User: What surface of the target does this nanobody cover? The target is a penicillin-binding protein from Photorhabdus, possibly just one domain of it.

Target sequence: MPPLRVTFIPYNSLEDVDDVINNYINENPDVWDEPENNFGIITIIYNGDLTEHELENEVEGILEASVVVEPI

Starting nanobody: EVQLQASGGGFVQPGGSLRLSCAASGATGDVRQVGWFRQAPGKEREFVSAIKLSDNEKHYYADSVKGRFTISRDNSKNTVYLQMNSLRAEDTATYYCAWVLRDSDGPVQPYWGQGTQVTVSS

Modelled complex:
């Protein structure tokens, strides 16, 4: 599967979202690249097997965030 | 080049209202999300509200502003608004808009506007 770029805007406090993301990434280090945080807008690369729609739904289910997924 | 102009800030008493505008110009063909953020002195920038632009447009709000603030966009889709009602002293901050979009063939990425000051005080 080609890599996917995930861009999201969390609508919880930034500290809570960073904790959830860091724990999720640490459990799946081969799948996720390092996130980039641009003043609360977060971009991260996904290298796993989920499709765009599946990944969008999974991330929205884990995070309270507005999520966009695109192929690279 | 994408350029963003945030405006509409000002001085208002508690309980008052303001409407912020964020106008985008330049190459804005593939807009995915638009957000409002704010930063009070000595604090980090925090989320206020966002629109996700998809087949079924979705609106998001920080818990601290739900029921008081409303995000919207105009019919031209080049301007996003933040209607702020029932303002409180803790809403005092510089407000920034960000547009998450693809400019030409590049990646989807955020672009930030200049801030507009909102001051809520007796």
């Amino acid at each position: 599967m080609p890599p996917l770029r995930v861009t999201f805007i969390p609508y919880n406090s930034l500290e809570d979202v960073d904790d959830v993301i860091n724990n999720y990434i640490n459990e799946n280090p081969d799948v996720w690249d390092e996130p980039e945080n641009n003043f609360g807008i977060i971009t991260i690369i996904y290298n796993g097997d989920l499709t765009e729609h599946e990944l969008e739904n999974e991330v929205e289910g884990i995070l309270e965030a507005s999520v966009v997924v695109e192929p690279i | 080049e994408v350029q963003l102009q945030a405006s509409g800030g000002g001085f208002v008493q508690p309980g008052g209202s303001l409407r912020l505008s964020c106008a985008a110009s330049g190459a804005t063909g593939d807009v995915r999300q638009v957000g409002w953020f704010r930063q009070a002195p000595g604090k980090e920038r925090e989320f206020v509200s966002a629109i996700k632009l998809s087949d079924n447009e979705k609106h998001y709000y920080a818990d601290s502003v739900k029921g008081r603030f409303t995000i919207s966009r105009d019919n031209s889709k080049n301007t996003v608004y933040l209607q702020m009602n029932s303002l409180r002293a803790e809403d005092t901050a510089t407000y920034y808009c960000a547009w998450v979009l693809r400019d030409s063939d590049g990646p989807v990425q955020p672009y930030w506007g200049q801030g507009t000051q909102v001051t809520v005080s007796s």

Reply: It covers a mostly β-strand surface. The target's Ile9, Tyr11, Phe39, Ile41 and Val68 offer hydrophobic patches, while its Arg5, Glu70 and helical Glu56 and Glu60 supply charges. Numbering is sequential along each chain and follows no antibody scheme. All structures and outcomes here are computed by a structural model, plausible but unconfirmed by measurement.

User: What happens when the binder takes V108T and Q109K, both in CDR3?

Reply: Predicted affinity stays about level. Binder Val108 packs against target Glu70 and hydrogen-bonds to it through the backbone. Threonine, similar in shape but bearing a hydroxyl, still hydrogen-bonds there but loses the packing. Binder Arg32 gains a salt bridge to that glutamate, and position 109 has no lasting contact either way. The starting design stays.

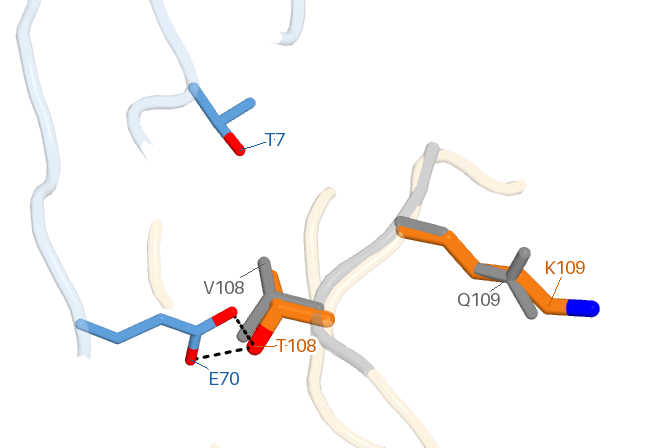
V108T and Q109K near target Thr7 and Glu70, with old side chains gray, new ones orange and target residues blue. Only one of the repeated predictions is pictured each time, with dashes for its possible hydrogen bonds; the text goes by what most predictions agree on, which may be fewer bonds.

User: And T28I and R32H in CDR1, with V108T?

Reply: The modelled interaction is essentially unchanged, so nothing carries forward. Binder His32 lies against target Val68 as arginine does, and Thr108 both touches and hydrogen-bonds to target Glu70. Position 28 stays out of contact, while binder Trp112 loses its packing on target Asn38.

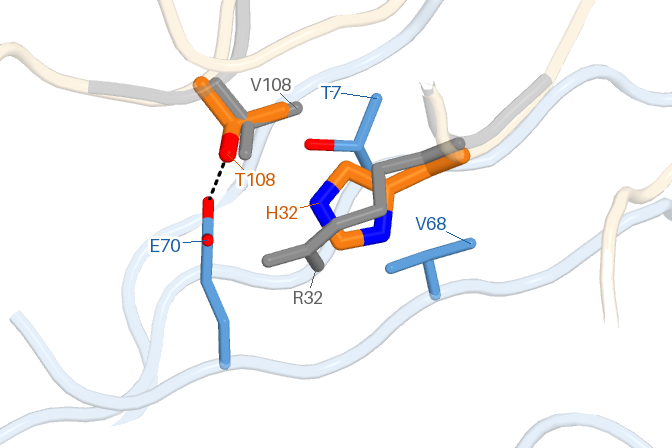
V108T and R32H with target Thr7, Val68 and Glu70.

User: What about R32H and V108T with A50F in CDR2?

Reply: This variant underperforms badly in silico, and the model cannot place it reliably. The previous step tolerates the other two substitutions, so suspicion falls on A50F. Binder Ala50 only grazes target Ile9, and a phenyl ring may not fit that gap.

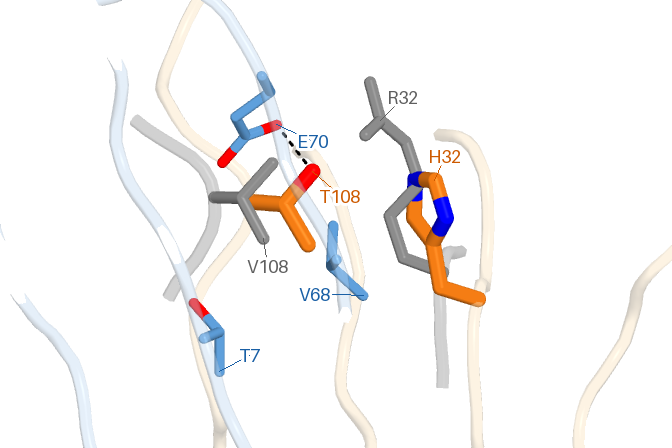
V108T and R32H beside target Thr7, Val68 and Glu70.

User: How do R32H, A50G and, in CDR3, P110S fare?

Reply: Predicted affinity decreases. Binder His32 still meets target Val68, but Gly50 has no lasting contact. Binder Pro110 rests against target Asn38 and Ile41; serine keeps the Ile41 contact and hydrogen-bonds to Asn38 instead. Losing alanine's methyl or proline's rigidity could be the cost, but this step cannot separate them.

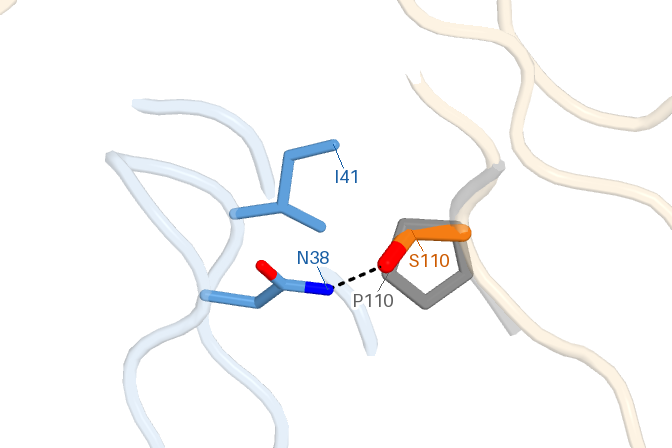
P110S with target Asn38 and Ile41.

User: What do V100K and R102H do in CDR3?

Reply: The modelled interaction gets much weaker, with no dependable binding geometry. Binder Val100 sits against target Ile41, and Arg102 forms a salt bridge with target Glu70. Lysine would bring charge to a hydrophobic contact, while the shorter, mostly neutral histidine would probably lose the bridge. Either could be responsible.

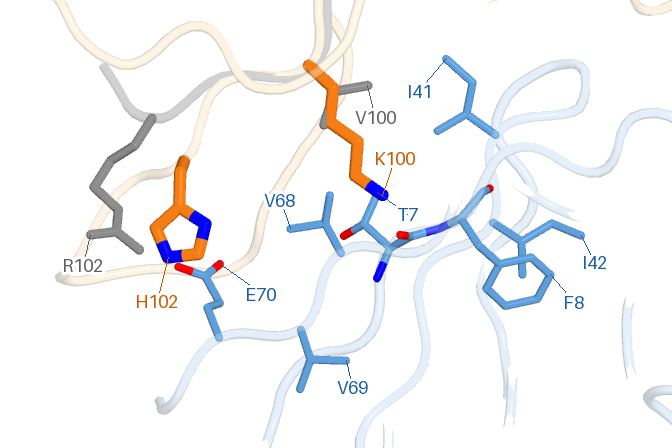
V100K and R102H overlaid on the earlier design's pose, with target Thr7, Phe8, Ile41, Ile42 and Val68 to Glu70.

User: And R102D, P107M and P110V in the same loop?

Reply: Predicted affinity decreases sharply, and the binder's placement becomes uncertain. Aspartate at 102 would face target Glu70 with a like charge. The binder also gives up two prolines, one against target Arg5 and one against target Asn38 and Ile41, which may loosen the loop.

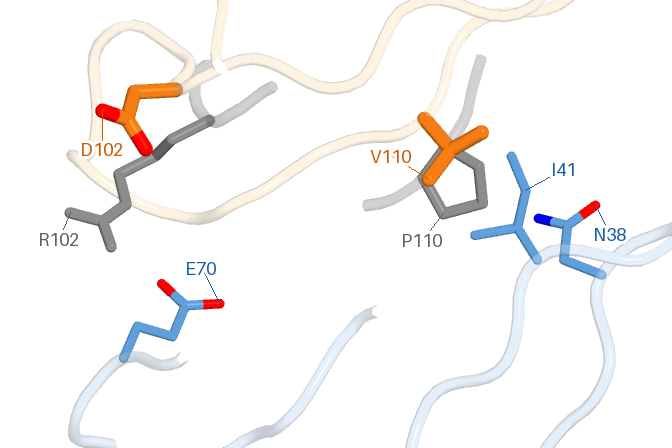
P110V and R102D near target Asn38, Ile41 and Glu70.

User: What comes of L101I, P107E and V108T, all in CDR3?

Reply: They perform much like the starting design in silico, so it remains the best design so far. Binder Glu107 replaces proline's packing on target Arg5 with a salt bridge, and Thr108 touches and hydrogen-bonds to target Arg5 and Glu70. Binder Arg32 pairs with that glutamate, Lys52 gains packing on target Val67 and Val68, and position 101 remains out of contact. Extra contacts evidently need not bring a predicted gain.

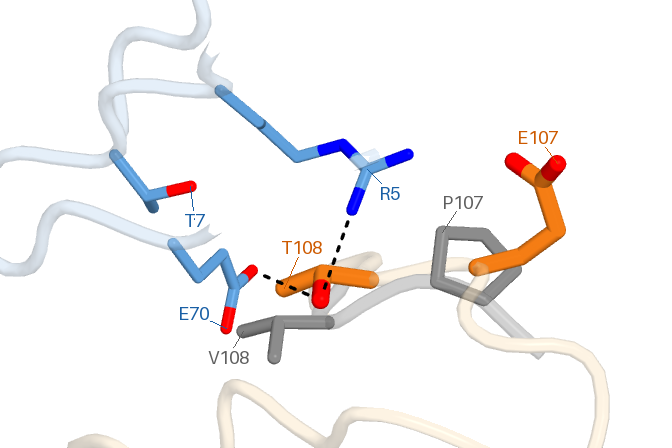
V108T and P107E with target Arg5, Thr7 and Glu70.

User: Suppose P107E and V108T come with R32H instead?

Reply: The modelled interaction gets stronger, making this the best design so far. Binder Glu107 again pairs with target Arg5, and Thr108 hydrogen-bonds to target Arg5 and Glu70. Binder His32 keeps its contact with target Val68 and adds packing and a hydrogen bond to Glu70. Binder Arg102 gains a hydrogen bond to the backbone of target Pro71, though Trp112 loses its packing on target Asn38. Each substitution has appeared in a step with no gain, so the benefit seems to lie in the combination.

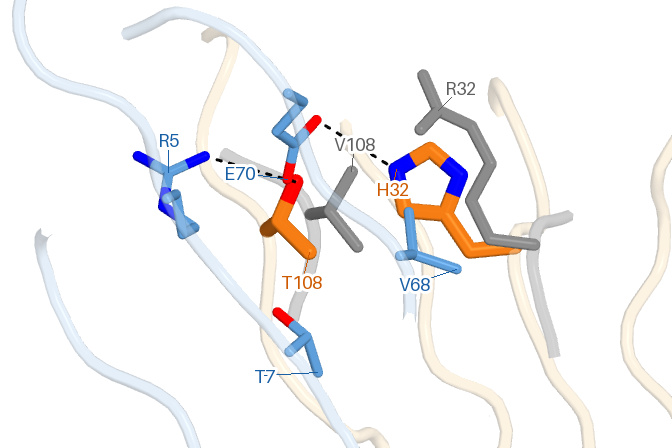
V108T and R32H among target Arg5, Thr7, Val68 and Glu70.

User: Building on that, what about Q33Y in CDR1 with G106Q and T108E in CDR3?

Reply: The result underperforms by a wide margin in silico and has no trustworthy pose. Binder Gln33 fits against target Ile9 and Val68 and hydrogen-bonds to target Ser66, including its backbone, which a bulky tyrosine may not manage. Glutamate at 108 could repel target Glu70, and glutamine adds bulk where binder Gly106 brushes target Arg5.

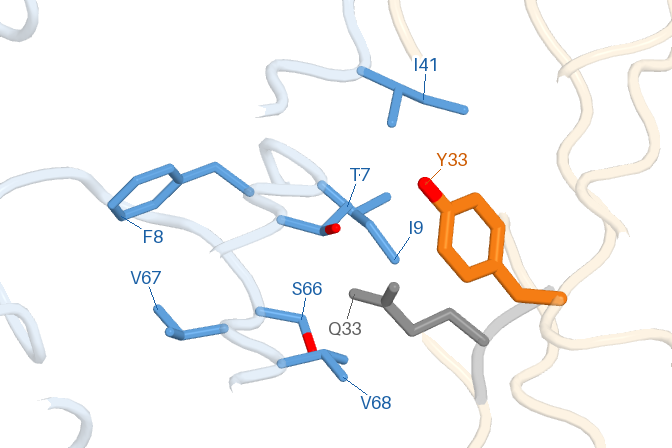
Q33Y with target Thr7, Phe8, Ile9, Ile41 and Ser66 to Val68.

User: How about K52Y in CDR2, with R102Y and P110S?

Reply: Predicted affinity decreases steeply, and no convincing complex emerges. Binder Lys52 forms salt bridges with target Glu56 and Glu60 and hydrogen-bonds to the backbone of target Val67, while Arg102 pairs with target Glu70. Neutral tyrosines cannot supply those bridges, a plausible cause, although serine also removes binder Pro110's ring from beside target Ile41.

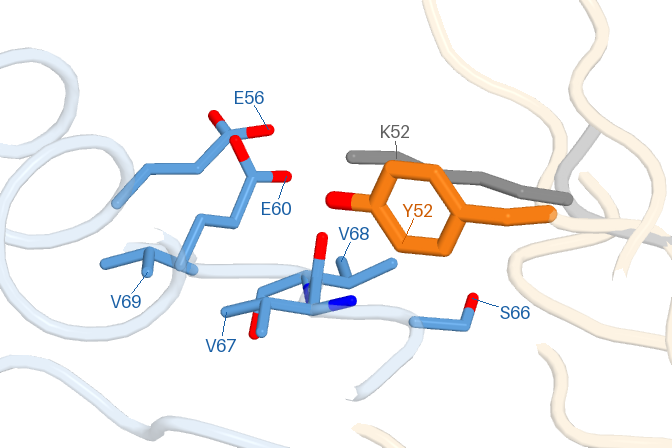
K52Y overlaid on the earlier design's pose, with target Glu56, Glu60 and Ser66 to Val69.

User: What of T28I, N56D and L101I, one in each CDR?

Reply: This variant outperforms the best design so far in silico and replaces it. None of these binder positions contacts the target steadily, before or after. The only gain is packing of binder Arg102 against target Glu70. The contacts do little to explain the result; loop shape may be shifting.

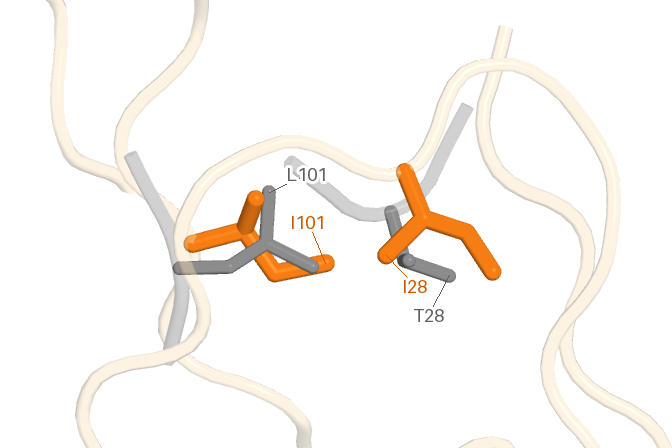
T28I and L101I, with no target residue near enough to draw.

User: And V34M in CDR1 with L53V in CDR2?

Reply: Predicted affinity increases, and both carry forward into the best design so far. Neither position has a lasting target contact in either form, so the contacts offer no explanation. Both adjoin interface residues, binder Gln33 and Lys52, and might help position them.

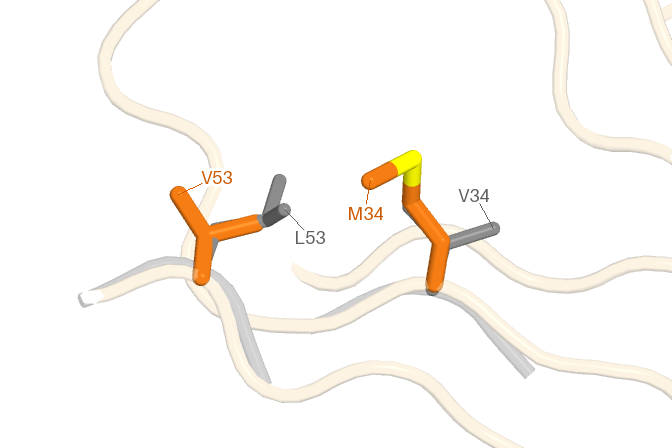
V34M and L53V, with no target residue within drawing range.

User: What happens with H32R, K52I and G106I?

Reply: The modelled interaction gets far weaker, leaving no reliable pose. Isoleucine at 52 cannot form salt bridges with target Glu56 and Glu60. Binder Gly106 now hydrogen-bonds to target Arg5 through its backbone, which a branched residue might distort. Arginine replaces histidine beside target Val68 and Glu70, but earlier designs accommodate it, making it the least likely culprit.

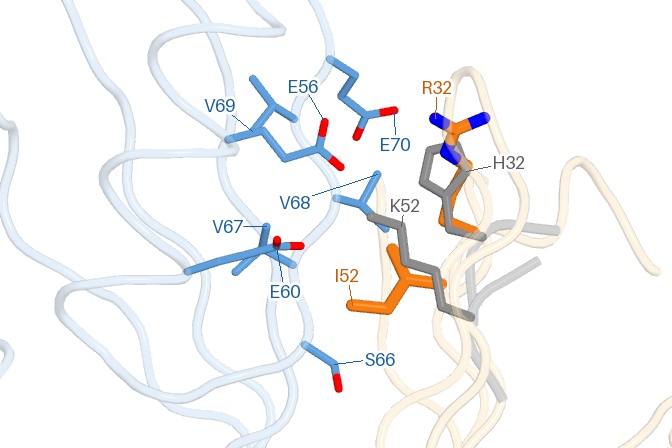
K52I and H32R with target Glu56, Glu60 and Ser66 to Glu70.

User: And A98K, G106V and P110V in CDR3?

Reply: The variant underperforms heavily in silico, and the model settles on no clear arrangement. Binder Ala98 just reaches target Ile41, so lysine may force a long, charged chain into a tight, hydrophobic spot. The valines could disturb binder Gly106's bond to target Arg5 and Pro110's fit against target Asn38 and Ile41.

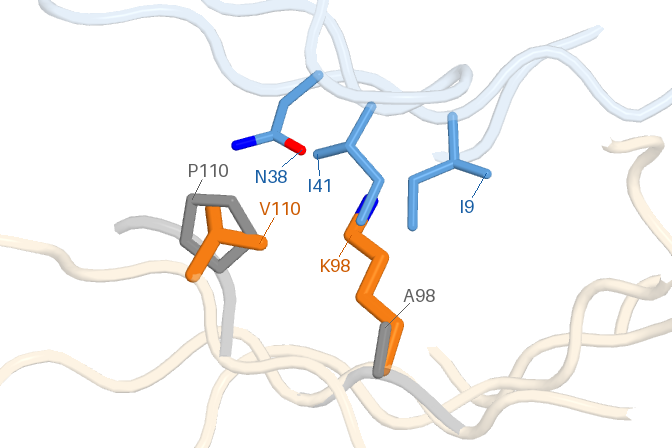
P110V and A98K overlaid on the earlier design's pose, with target Ile9, Asn38 and Ile41.

User: What do G106S and E107R do?

Reply: The modelled interaction gets weaker. Binder Ser106 preserves the backbone hydrogen bond to target Arg5, but Arg107 hardly reaches that residue, and the salt bridge is gone. Replacing an attractive charge with a like one is the likelier cause, though serine may contribute.

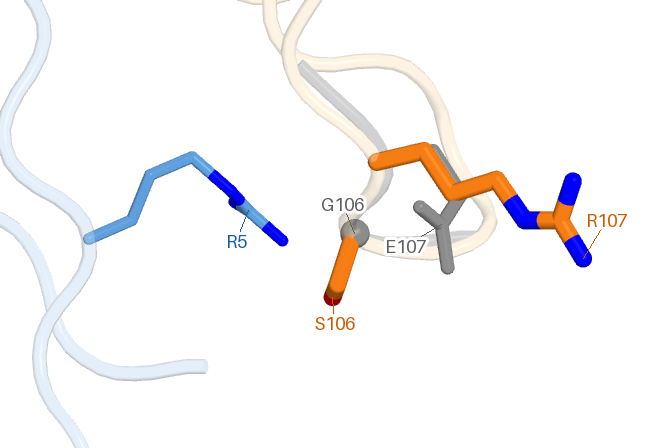
G106S and E107R beside target Arg5.

User: How does the binder fare with Q33L, G106D and T108I?

Reply: Predicted affinity decreases greatly, and its position on the target is unresolved. Leucine at 33 lacks glutamine's amide for bonding to target Ser66, and isoleucine at 108 lacks threonine's hydroxyl beside target Arg5 and Glu70. Aspartate at 106 could attract Arg5 but sacrifices glycine's flexibility. The blame cannot be apportioned.

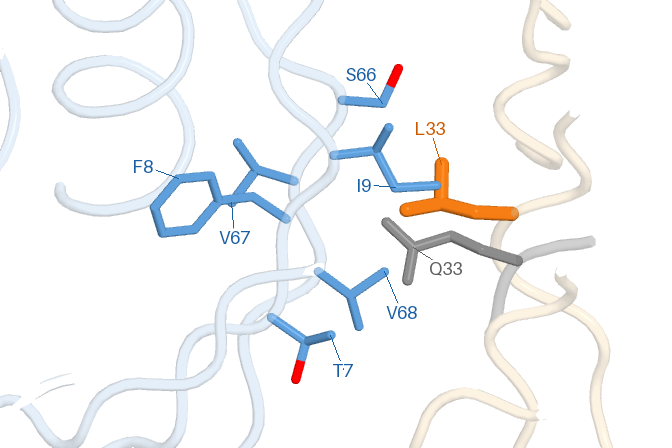
Q33L with target Thr7, Phe8, Ile9 and Ser66 to Val68.

User: And Q33H, K52F and G106W?

Reply: The modelled interaction gets very much weaker, with no credible pose. Histidine may not reproduce binder Gln33's bonds to target Ser66, phenylalanine cannot pair with target Glu56 and Glu60, and tryptophan may crowd the loop beside target Arg5.

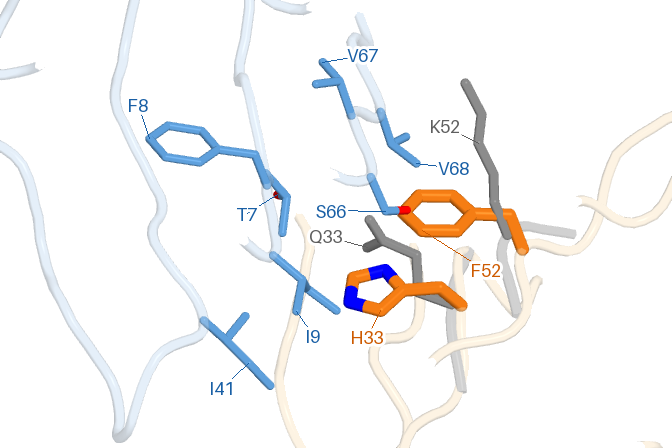
K52F and Q33H overlaid on the earlier design's pose, with target Thr7, Phe8, Ile9, Ile41 and Ser66 to Val68.

User: Which design is best overall?

Reply: The one carrying T28I, R32H, V34M, L53V, N56D, L101I, P107E and V108T. It far outperforms the starting design in silico, and its interface is predicted with confidence.

Final nanobody: EVQLQASGGGFVQPGGSLRLSCAASGAIGDVHQMGWFRQAPGKEREFVSAIKVSDDEKHYYADSVKGRFTISRDNSKNTVYLQMNSLRAEDTATYYCAWVIRDSDGETQPYWGQGTQVTVSS

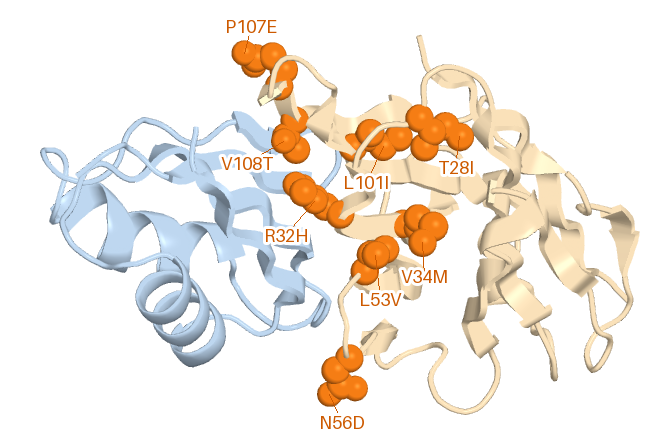
The whole final complex, with the target pale blue, the binder pale orange and side chains that differ from the start as orange spheres.

User: So what does this target want from a binder?

Reply: The predictions favor matched charges around hydrophobic packing. Binder Lys52 pairs with target Glu56 and Glu60, Arg102 with target Glu70, and Glu107 with target Arg5. Compact polar side chains complete the network: binder His32 bonds to target Glu70, Thr108 to target Arg5 and Glu70, and Gln33 to target Ser66.

Binder Val100 and Pro110 cover target Ile41. In the binder's framework, which no step varies, Phe37, Arg45, Phe47, Tyr60 and Trp112 pack against the target surface that includes Ile9, Tyr11, Phe39 and Ile41. Substitutions outside the contact area can also help in the model.

The predictions favor keeping alanine at binder positions 50 and 98 and glycine at 106. They disfavor bulk at those sites, loss of positive charge at 52 or 102, positive charge at 100 or 107, and replacement of Gln33 or Pro110, although each of these warnings comes from substitutions made in groups.